Minibinder variants against a pyridoxamine 5'-phosphate oxidase

The target was pyridoxamine 5'-phosphate oxidase from Solirubrobacterales.

Target sequence: MDALPDWPEGTVTVLSTGAGDPHAIPVSTAVRRGDRALAFALALRRESLVRLRSDPRCAVTILAEGLSFTVHGRATVERELERIAVVRVDVDSISDHASLRFEIDAGVAWHWTSADAAEGDAETRSALRGRDDD

Starting binder sequence: QRFSRARRLIQEFVDALVSGSLSAEELKEALEDAIDALYDEMDFFEVPSDEEFHEALNELLSGLSPEEYAAWEAFVREHFADDEDLQEFLRRRQ

A model of the two together, with the target as the first chain:
Amino acid sequence: MDALPDWPEGTVTVLSTGAGDPHAIPVSTAVRRGDRALAFALALRRESLVRLRSDPRCAVTILAEGLSFTVHGRATVERELERIAVVRVDVDSISDHASLRFEIDAGVAWHWTSADAAEGDAETRSALRGRDDD
Amino acid sequence: QRFSRARRLIQEFVDALVSGSLSAEELKEALEDAIDALYDEMDFFEVPSDEEFHEALNELLSGLSPEEYAAWEAFVREHFADDEDLQEFLRRRQ
């Protein structure tokens, strides 16, 4: 796999970071930025963000319908807003876990339980698409 | 129990604060570590709302004695005066 595939919006991914002990969190905002880049949002206080500022190396594992792969890359803070950082990952390599012996039927199903949470998520995703100067 | 790591870290912080075993700078680091852990444990996604943060912090602090809470609050007022999230939390509790 030389280029990132598309995946559904809201796919639950796993962000793994170094800088000492192994650390991992689920991330729901990972978006494709092209063949060799992705981005996601982290709260400014998130431990994963502190780790990435210390050591930019990371992995992002994506499991969704028909998809099983891990991105290895380097993170940079693309934008810092009032409460979040937009983090870009430039891809170094992609480990495709696909096999003839299994298929992934679906990613993790989930939903926001309040309109307030869903509205906050929509604002976060708008920031990931970039600021519209228009 | 929710926030198990953050609860451990906040208790370690207040124990150090009350005993005087750490410098002010070490205490700031310890409290930041506890807050960072709370963020990691309070939701499974990236950005909580103000209400979610306040609810989680209230639950975290509910394990403290009144004396321990008062020490925590005094330290936050003195050393985190520029932290708008924590200062807003204190304003809401009054």
């Amino acid at each position: 796999m030389d280029a990132l595939p598309d995946w559904p919006e809201g796919t639950v991914t796993v962000l793994s970071t170094g800088a000492g002990d192994p650390h991992a969190i689920p991330v729901s905002t990972a978006v494709r930025r092209g063949d060799r880049a992705l981005a996601f949002a982290l709260a400014l206080r998130r431990e994963s963000l502190v780790r990435l500022r210390s050591d930019p190396r990371c992995a992002v594992t994506i499991l969704a319908e028909g998809l099983s792969f891990t991105v290895h890359g380097r993170a940079t803070v693309e934008r810092e807003l009032e409460r979040i950082a937009v983090v870009r990952v430039d891809v170094d390599s992609i480990s495709d876990h696909a096999s003839l012996r299994f298929e992934i039927d679906a990613g993790v199903a989930w939903h926001w339980t309040s309109a307030d949470a869903a509205e906050g998520d929509a604002e976060t995703r708008s920031a990931l698409r970039g600021r519209d100067d228009d | 129990q929710r926030f198990s790591r953050a609860r451990r870290l906040i208790q370690e912080f207040v124990d150090a604060l009350v005993s005087g075993s750490l410098s002010a700078e070490e205490l700031k680091e310890a409290l930041e570590d506890a807050i960072d852990a709370l963020y990691d444990e309070m939701d499974f996604f990236e950005v909580p709302s103000d209400e979610e943060f306040h609810e989680a912090l209230n639950e975290l602090l509910s394990g403290l004695s009144p004396e321990e809470y008062a020490a925590w609050e005094a330290f936050v007022r003195e050393h985190f005066a520029d932290d708008e999230d924590l200062q807003e939390f204190l304003r809401r509790r009054q």

All structures and binding effects described here were computed, and none was measured.

Step 1. The binder's Ile35, in helix 2, was mutated to Arg, and its loop residue Phe45 to Ala. Predicted binding was weaker than for the starting sequence, which remained the working design. Neither version could be placed reliably on the target, so contacts could not explain the difference.

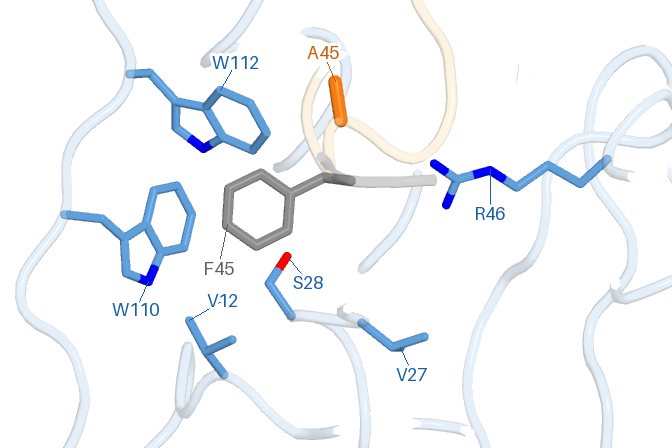
Phe45 to Ala, with the old side chain in gray, the new one in orange, and target residues including Val27, Trp110 and Trp112 in blue. In every panel, a dashed line is a polar contact in that particular model; the discussion ignores those that don't recur across predictions.

Step 2. Tyr39 to Met, in the binder's helix 2, was combined with Phe45 to Ala. Computed binding went down. The pair removed aromatic rings from both sites, but the binding geometry stayed uncertain and the cause of the loss was unclear.

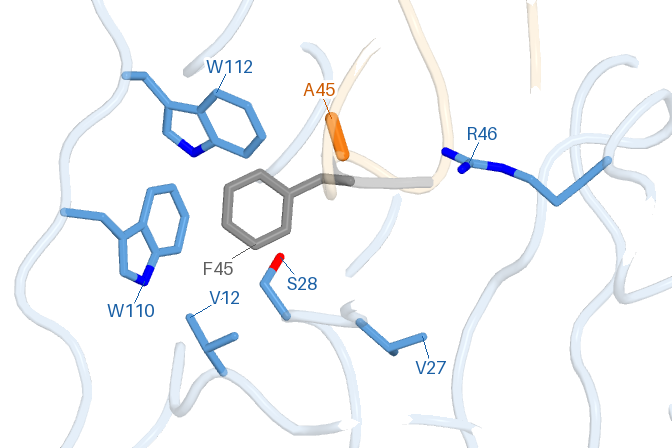
Phe45 to Ala, shown with target Val12, Ser28, Arg46 and Trp112.

Step 3. Binder Phe45 was changed to Leu, and Phe53, in helix 3, to Glu. The variant was inferior by the score. Leucine kept the loop position hydrophobic, while glutamate put a charge in place of a nonpolar ring. No dependable model of the complex showed which mattered.

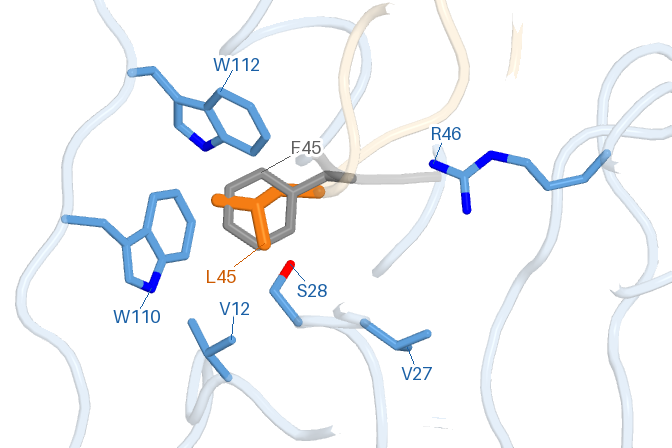
Phe45 to Leu, shown with target Val27, Ser28, Trp110 and Trp112.

Step 4. The binder received Arg5 to Lys in helix 1 and Ile35 to Tyr in helix 2, and predicted binding weakened. One mutation preserved a positive charge and the other enlarged a side chain, but there were again no trustworthy contacts to interpret.

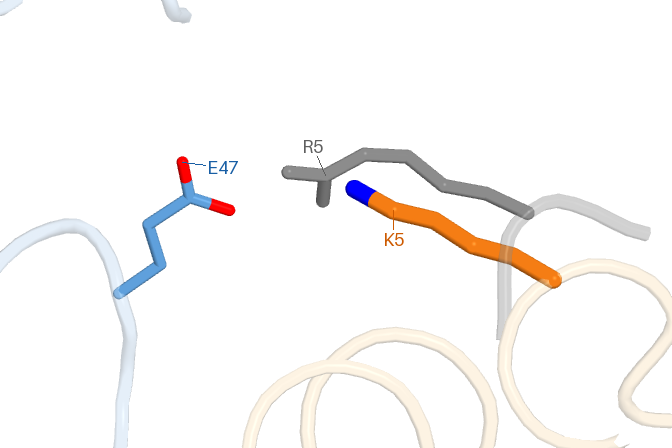
Arg5 to Lys, shown with target Glu47.

Step 5. Neighboring binder loop residues became aromatic, Glu46 to Tyr and Val47 to Phe. Computed binding fell, and the starting sequence was retained. The added rings left the binder's placement unresolved, along with the reason for the drop.

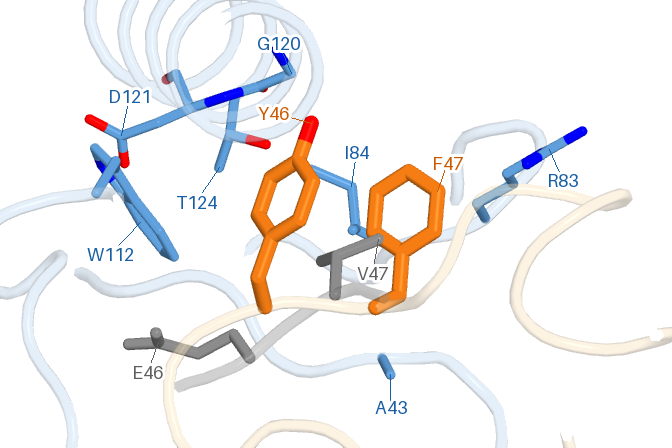
Glu46 to Tyr and Val47 to Phe, with target Ala43, Arg83, Ile84 and Trp112.

Step 6. Phe45 to Ala was paired with Asp85 to Glu, in the binder's helix 5. Predicted binding was stronger, and both mutations entered the working design. The binder now had a well-defined position, with its Ala45 against target Trp112 and its Glu85 forming salt bridges to target Arg45 and Arg83. Glutamate reaches one carbon farther than aspartate, which may have helped it engage both arginines. Ala45 had appeared in the losing pairs of steps 1 and 2, but neither mutation was tested alone, so the credit belonged to the combination.

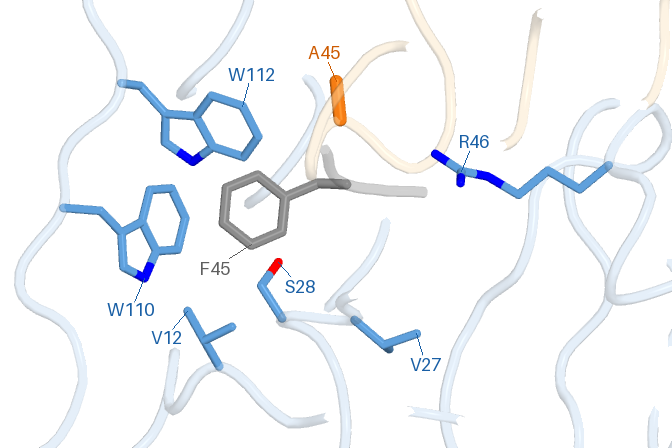
Phe45 to Ala, shown with target Val27, Arg46, Trp110 and Trp112.

Step 7. Binder Ala37, in helix 2, was mutated to Glu, and Asp50, in helix 3, to Ser. Computed binding was essentially unchanged, and the pair was not kept. Ala37 had only grazed target Glu47, whereas Glu37 packed against it and hydrogen-bonded to target His23. Ser50 gave up a faint contact with target Arg83. Binder Asp33, Asp36 and Glu37 now all put negative charge near target Glu47, which lost its salt bridge to binder Arg5. Such costs may have canceled the new contacts.

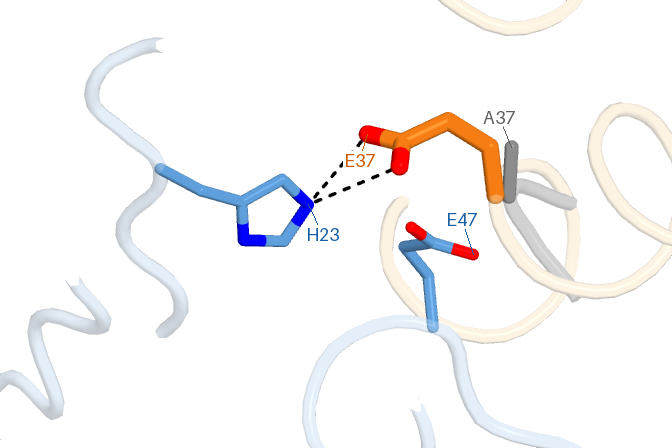
Ala37 to Glu, shown with target His23 and Glu47.

Step 8. Asp36 to Tyr was tried alone in the binder's helix 2. Predicted binding was far weaker. Asp36 had rested against target Arg45 and Glu47, sharing a backbone-to-backbone hydrogen bond with the latter. With tyrosine the complex was no longer well defined, suggesting that this version of the binder accommodated the ring poorly.

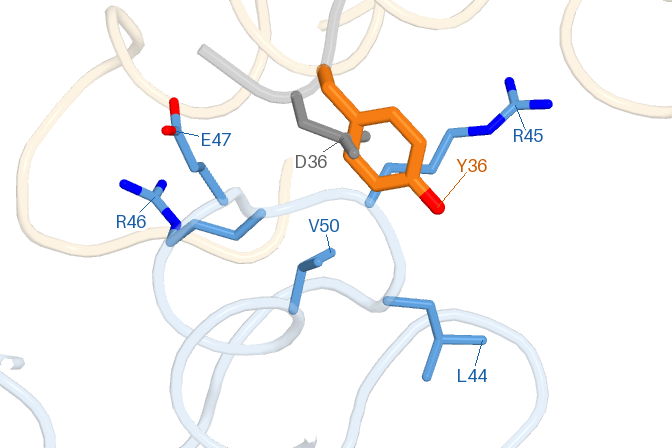
Asp36 to Tyr, shown with target Arg45, Arg46, Glu47 and Val50.

Step 9. Mutating binder Asp40 to Tyr, one helical turn along, sent computed binding sharply down. The aspartate had formed a salt bridge with target Arg46, hydrogen-bonded to target His23 and Ser48, and lain against target Ile25. A large neutral ring probably could not replace a compact carboxylate in this polar network, and the variant had no reliable placement.

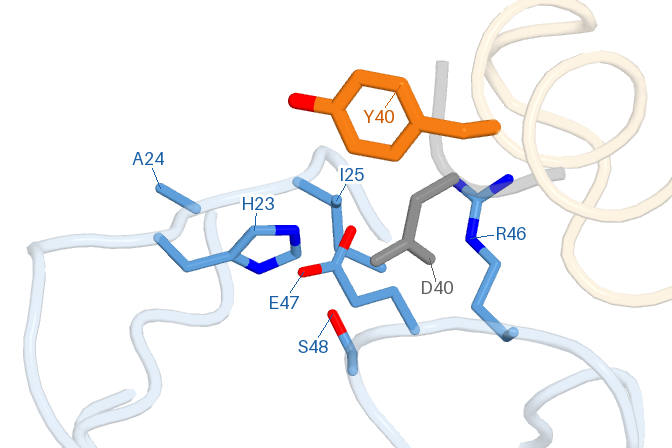
Asp40 to Tyr, shown with target His23, Ile25, Arg46 and Ser48.

Step 10. With Tyr39 to Glu in helix 2, the binder was far inferior by the score. Tyr39 had packed against target Ala43, Arg45 and Arg46, while the mutant's position was uncertain. An acid might seem a natural partner for arginines, but they also offer flat surfaces and nonpolar stems, which a ring may have suited better.

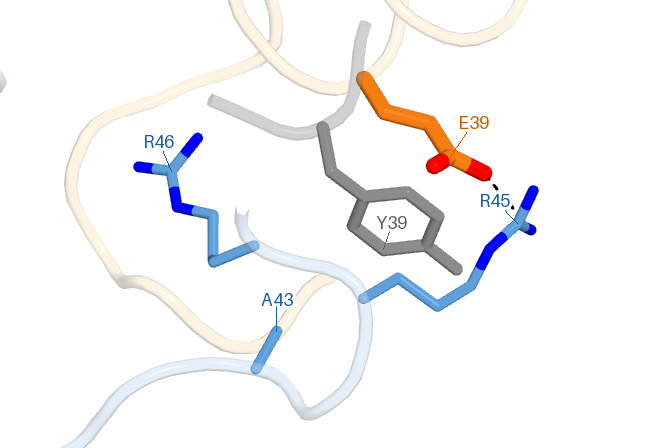
Tyr39 to Glu, shown with target Ala43, Arg45 and Arg46.

Step 11. Leu9 to Arg was tried alone in the binder's helix 1. Computed binding went up, and Arg9 joined the working design. Leucine had made no consistent contact with the target, whereas arginine formed a salt bridge to target Glu47, a plausible source of the gain. Elsewhere, binder Arg5 came against target His23, and target Arg46 gained a backbone hydrogen bond with binder Tyr39 while losing its salt bridge to binder Glu46.

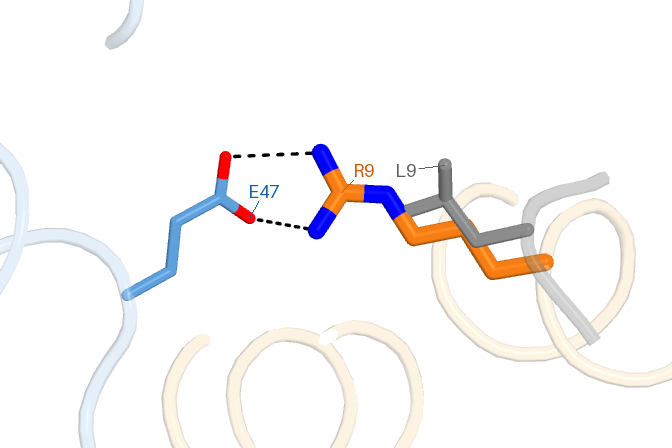
Leu9 to Arg, shown with target Glu47.

Step 12. The binder took Arg5 to Leu together with Ile35 to Phe. Predicted binding became much weaker. Arg5, although near the like charge of target Arg51, had touched target His23 and paired with target Glu47, and Ile35 had leaned on target Arg45. The variant lacked a credible bound geometry, which could have reflected the missing salt bridge, the bulkier ring or both.

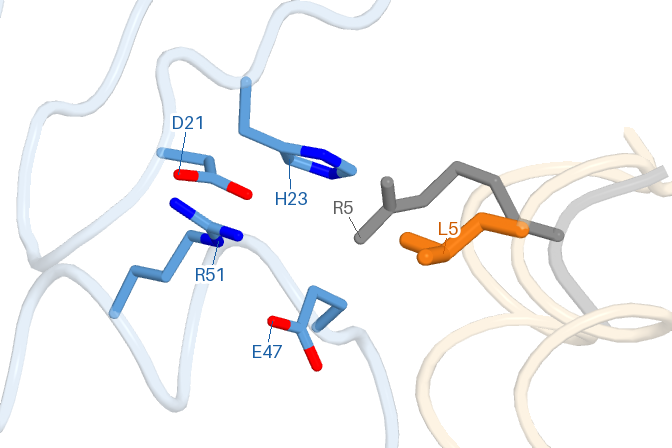
Arg5 to Leu, shown with target His23, Glu47 and Arg51.

Step 13. Asp36 to Tyr was repeated, now in the binder carrying Arg9. It was about level by the score, so the working design kept Asp36. Tyrosine preserved the packing with target Arg45 and Glu47 and the backbone hydrogen bond, and also reached target Arg46 and Val50, to no net benefit. The contrast with step 8 suggested that Arg9 had made the interface more tolerant: a mutation's effect can depend on the sequence around it.

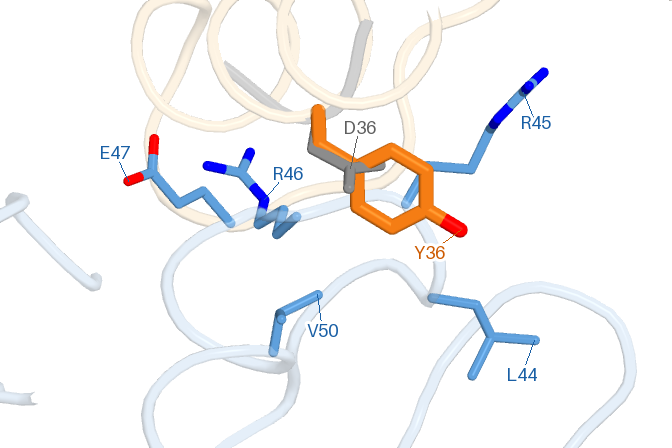
Asp36 to Tyr, shown with target Leu44, Arg45, Arg46, Glu47 and Val50.

Step 14. Binder Ile35 was mutated to Gln, and computed binding dropped steeply. Isoleucine had packed against target Arg45, but the glutamine variant could not be positioned with confidence. Arg, Tyr and Phe here had also been in losing variants, though always with another mutation. A compact nonpolar side chain therefore seemed the best fit.

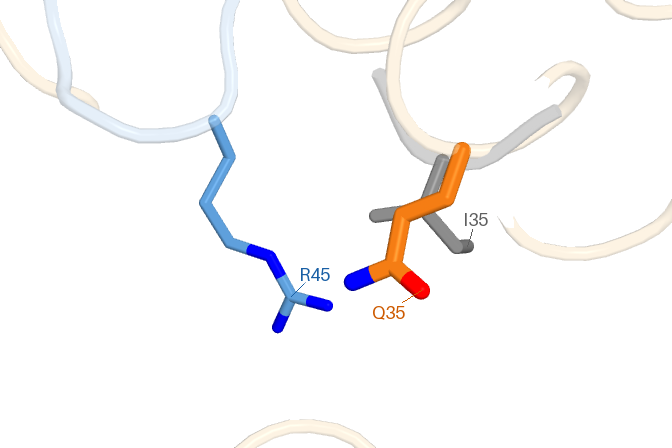
Ile35 to Gln, shown with target Arg45.

Step 15. Asp36 to Asn was combined with Asp43 to Tyr, in the binder loop after helix 2. Predicted binding was far stronger, and both were carried into the working design. Asn36 kept the aspartate's contacts and added a hydrogen bond to the backbone of target Arg45. Asp43 had only brushed target Arg46, whereas Tyr43 hydrogen-bonded to it through its own backbone and packed against target Trp112. Binder Arg5 lost contact with target His23, and binder Glu46 lost a backbone hydrogen bond to target Arg46. Less negative charge near target Glu47 and new aromatic packing could both have helped, but their shares were not separated.

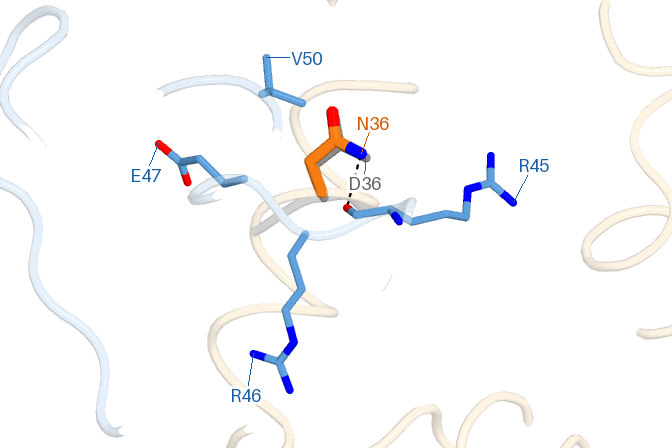
Asp36 to Asn, shown with target Arg45, Arg46, Glu47 and Val50.

Step 16. Val47 to Arg in the binder's loop accompanied Glu85 to Val in helix 5. The result was inferior by the score. Val47 had nestled against target Ala43, Arg83 and Ile84. Arginine kept the Ile84 contact and formed a salt bridge to target Glu123, but brought positive charge close to Arg83. Val85 lost the salt bridges to target Arg45 and Arg83, and binder Ile35 and Tyr39 also shed contacts. New contacts from binder Glu46 to target Ser28, Thr29 and Ala41 apparently did not compensate.

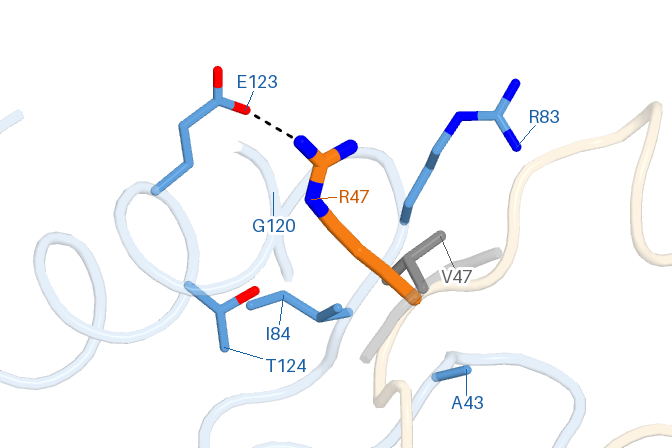
Val47 to Arg, shown with target Ala43, Arg83, Ile84 and Glu123.

Step 17. Binder Asp40 was mutated to Gln, and Tyr43 to Glu. Computed binding went down by a wide margin, and the bound arrangement became uncertain. The pair removed both the charge that had paired with target Arg46 and the ring that had met target Trp112. Either loss might have been responsible.

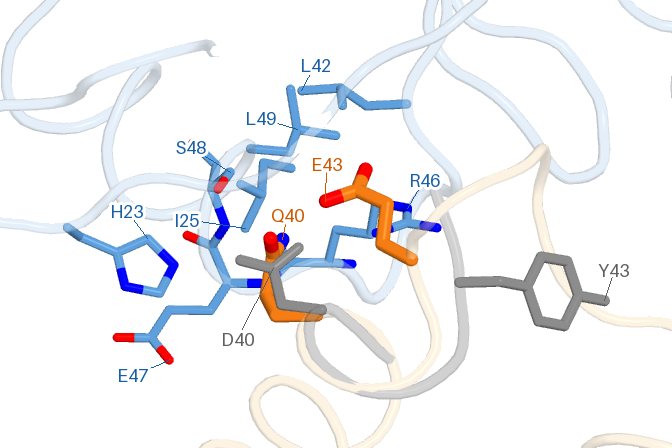
Asp40 to Gln and Tyr43 to Glu, overlaid on the earlier design's pose, with target His23, Ile25, Arg46 and Ser48.

The best design overall was that of step 15, carrying Leu9 to Arg, Asp36 to Asn, Asp43 to Tyr, Phe45 to Ala and Asp85 to Glu. Its predicted binding was far stronger than the start's, and its interface was modeled with confidence.

Final binder sequence: QRFSRARRRIQEFVDALVSGSLSAEELKEALEDAINALYDEMYFAEVPSDEEFHEALNELLSGLSPEEYAAWEAFVREHFADDEELQEFLRRRQ

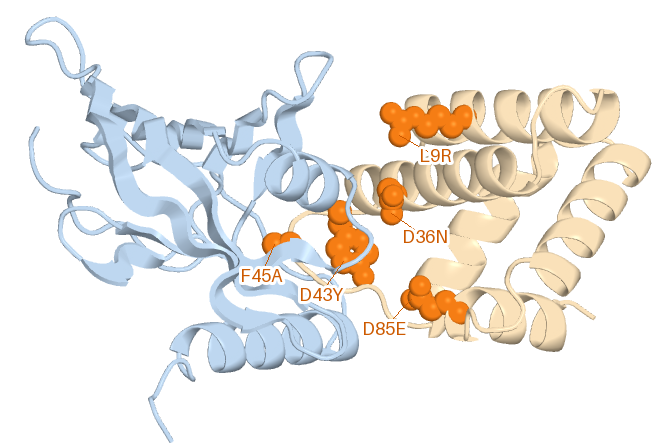
The whole final complex, with the target in pale blue, the binder in pale orange, and side chains that differ from the start as orange spheres.

The predictions favored a binder whose helix 2 lay along target Arg45 to Ser48. On that helix they preferred a compact nonpolar residue at 35, an aromatic ring at 39, and an aspartate at 40 to meet target His23, Arg46 and Ser48. A neutral amide at binder position 36 was favored together with a tyrosine at 43 against target Trp112. In the binder's loop, Phe44 covered target Pro26, Val27, Ser28 and Trp110, the small Ala45 ended up against target Thr29, and Val47 supplied nonpolar packing at target Ala43 and Ile84.

Around this core, the predictions favored complementary charges: binder arginines at 5 and 9 for target Glu47, binder Asp83 for target Arg45, and binder Glu85 for target Arg45 and Arg83. They disfavored variants that replaced binder Ile35, Tyr39 or Asp40, or that brought positive charge toward target Arg83 while removing its acidic partner. The variant with an extra acid beside target Glu47 offered no predicted gain.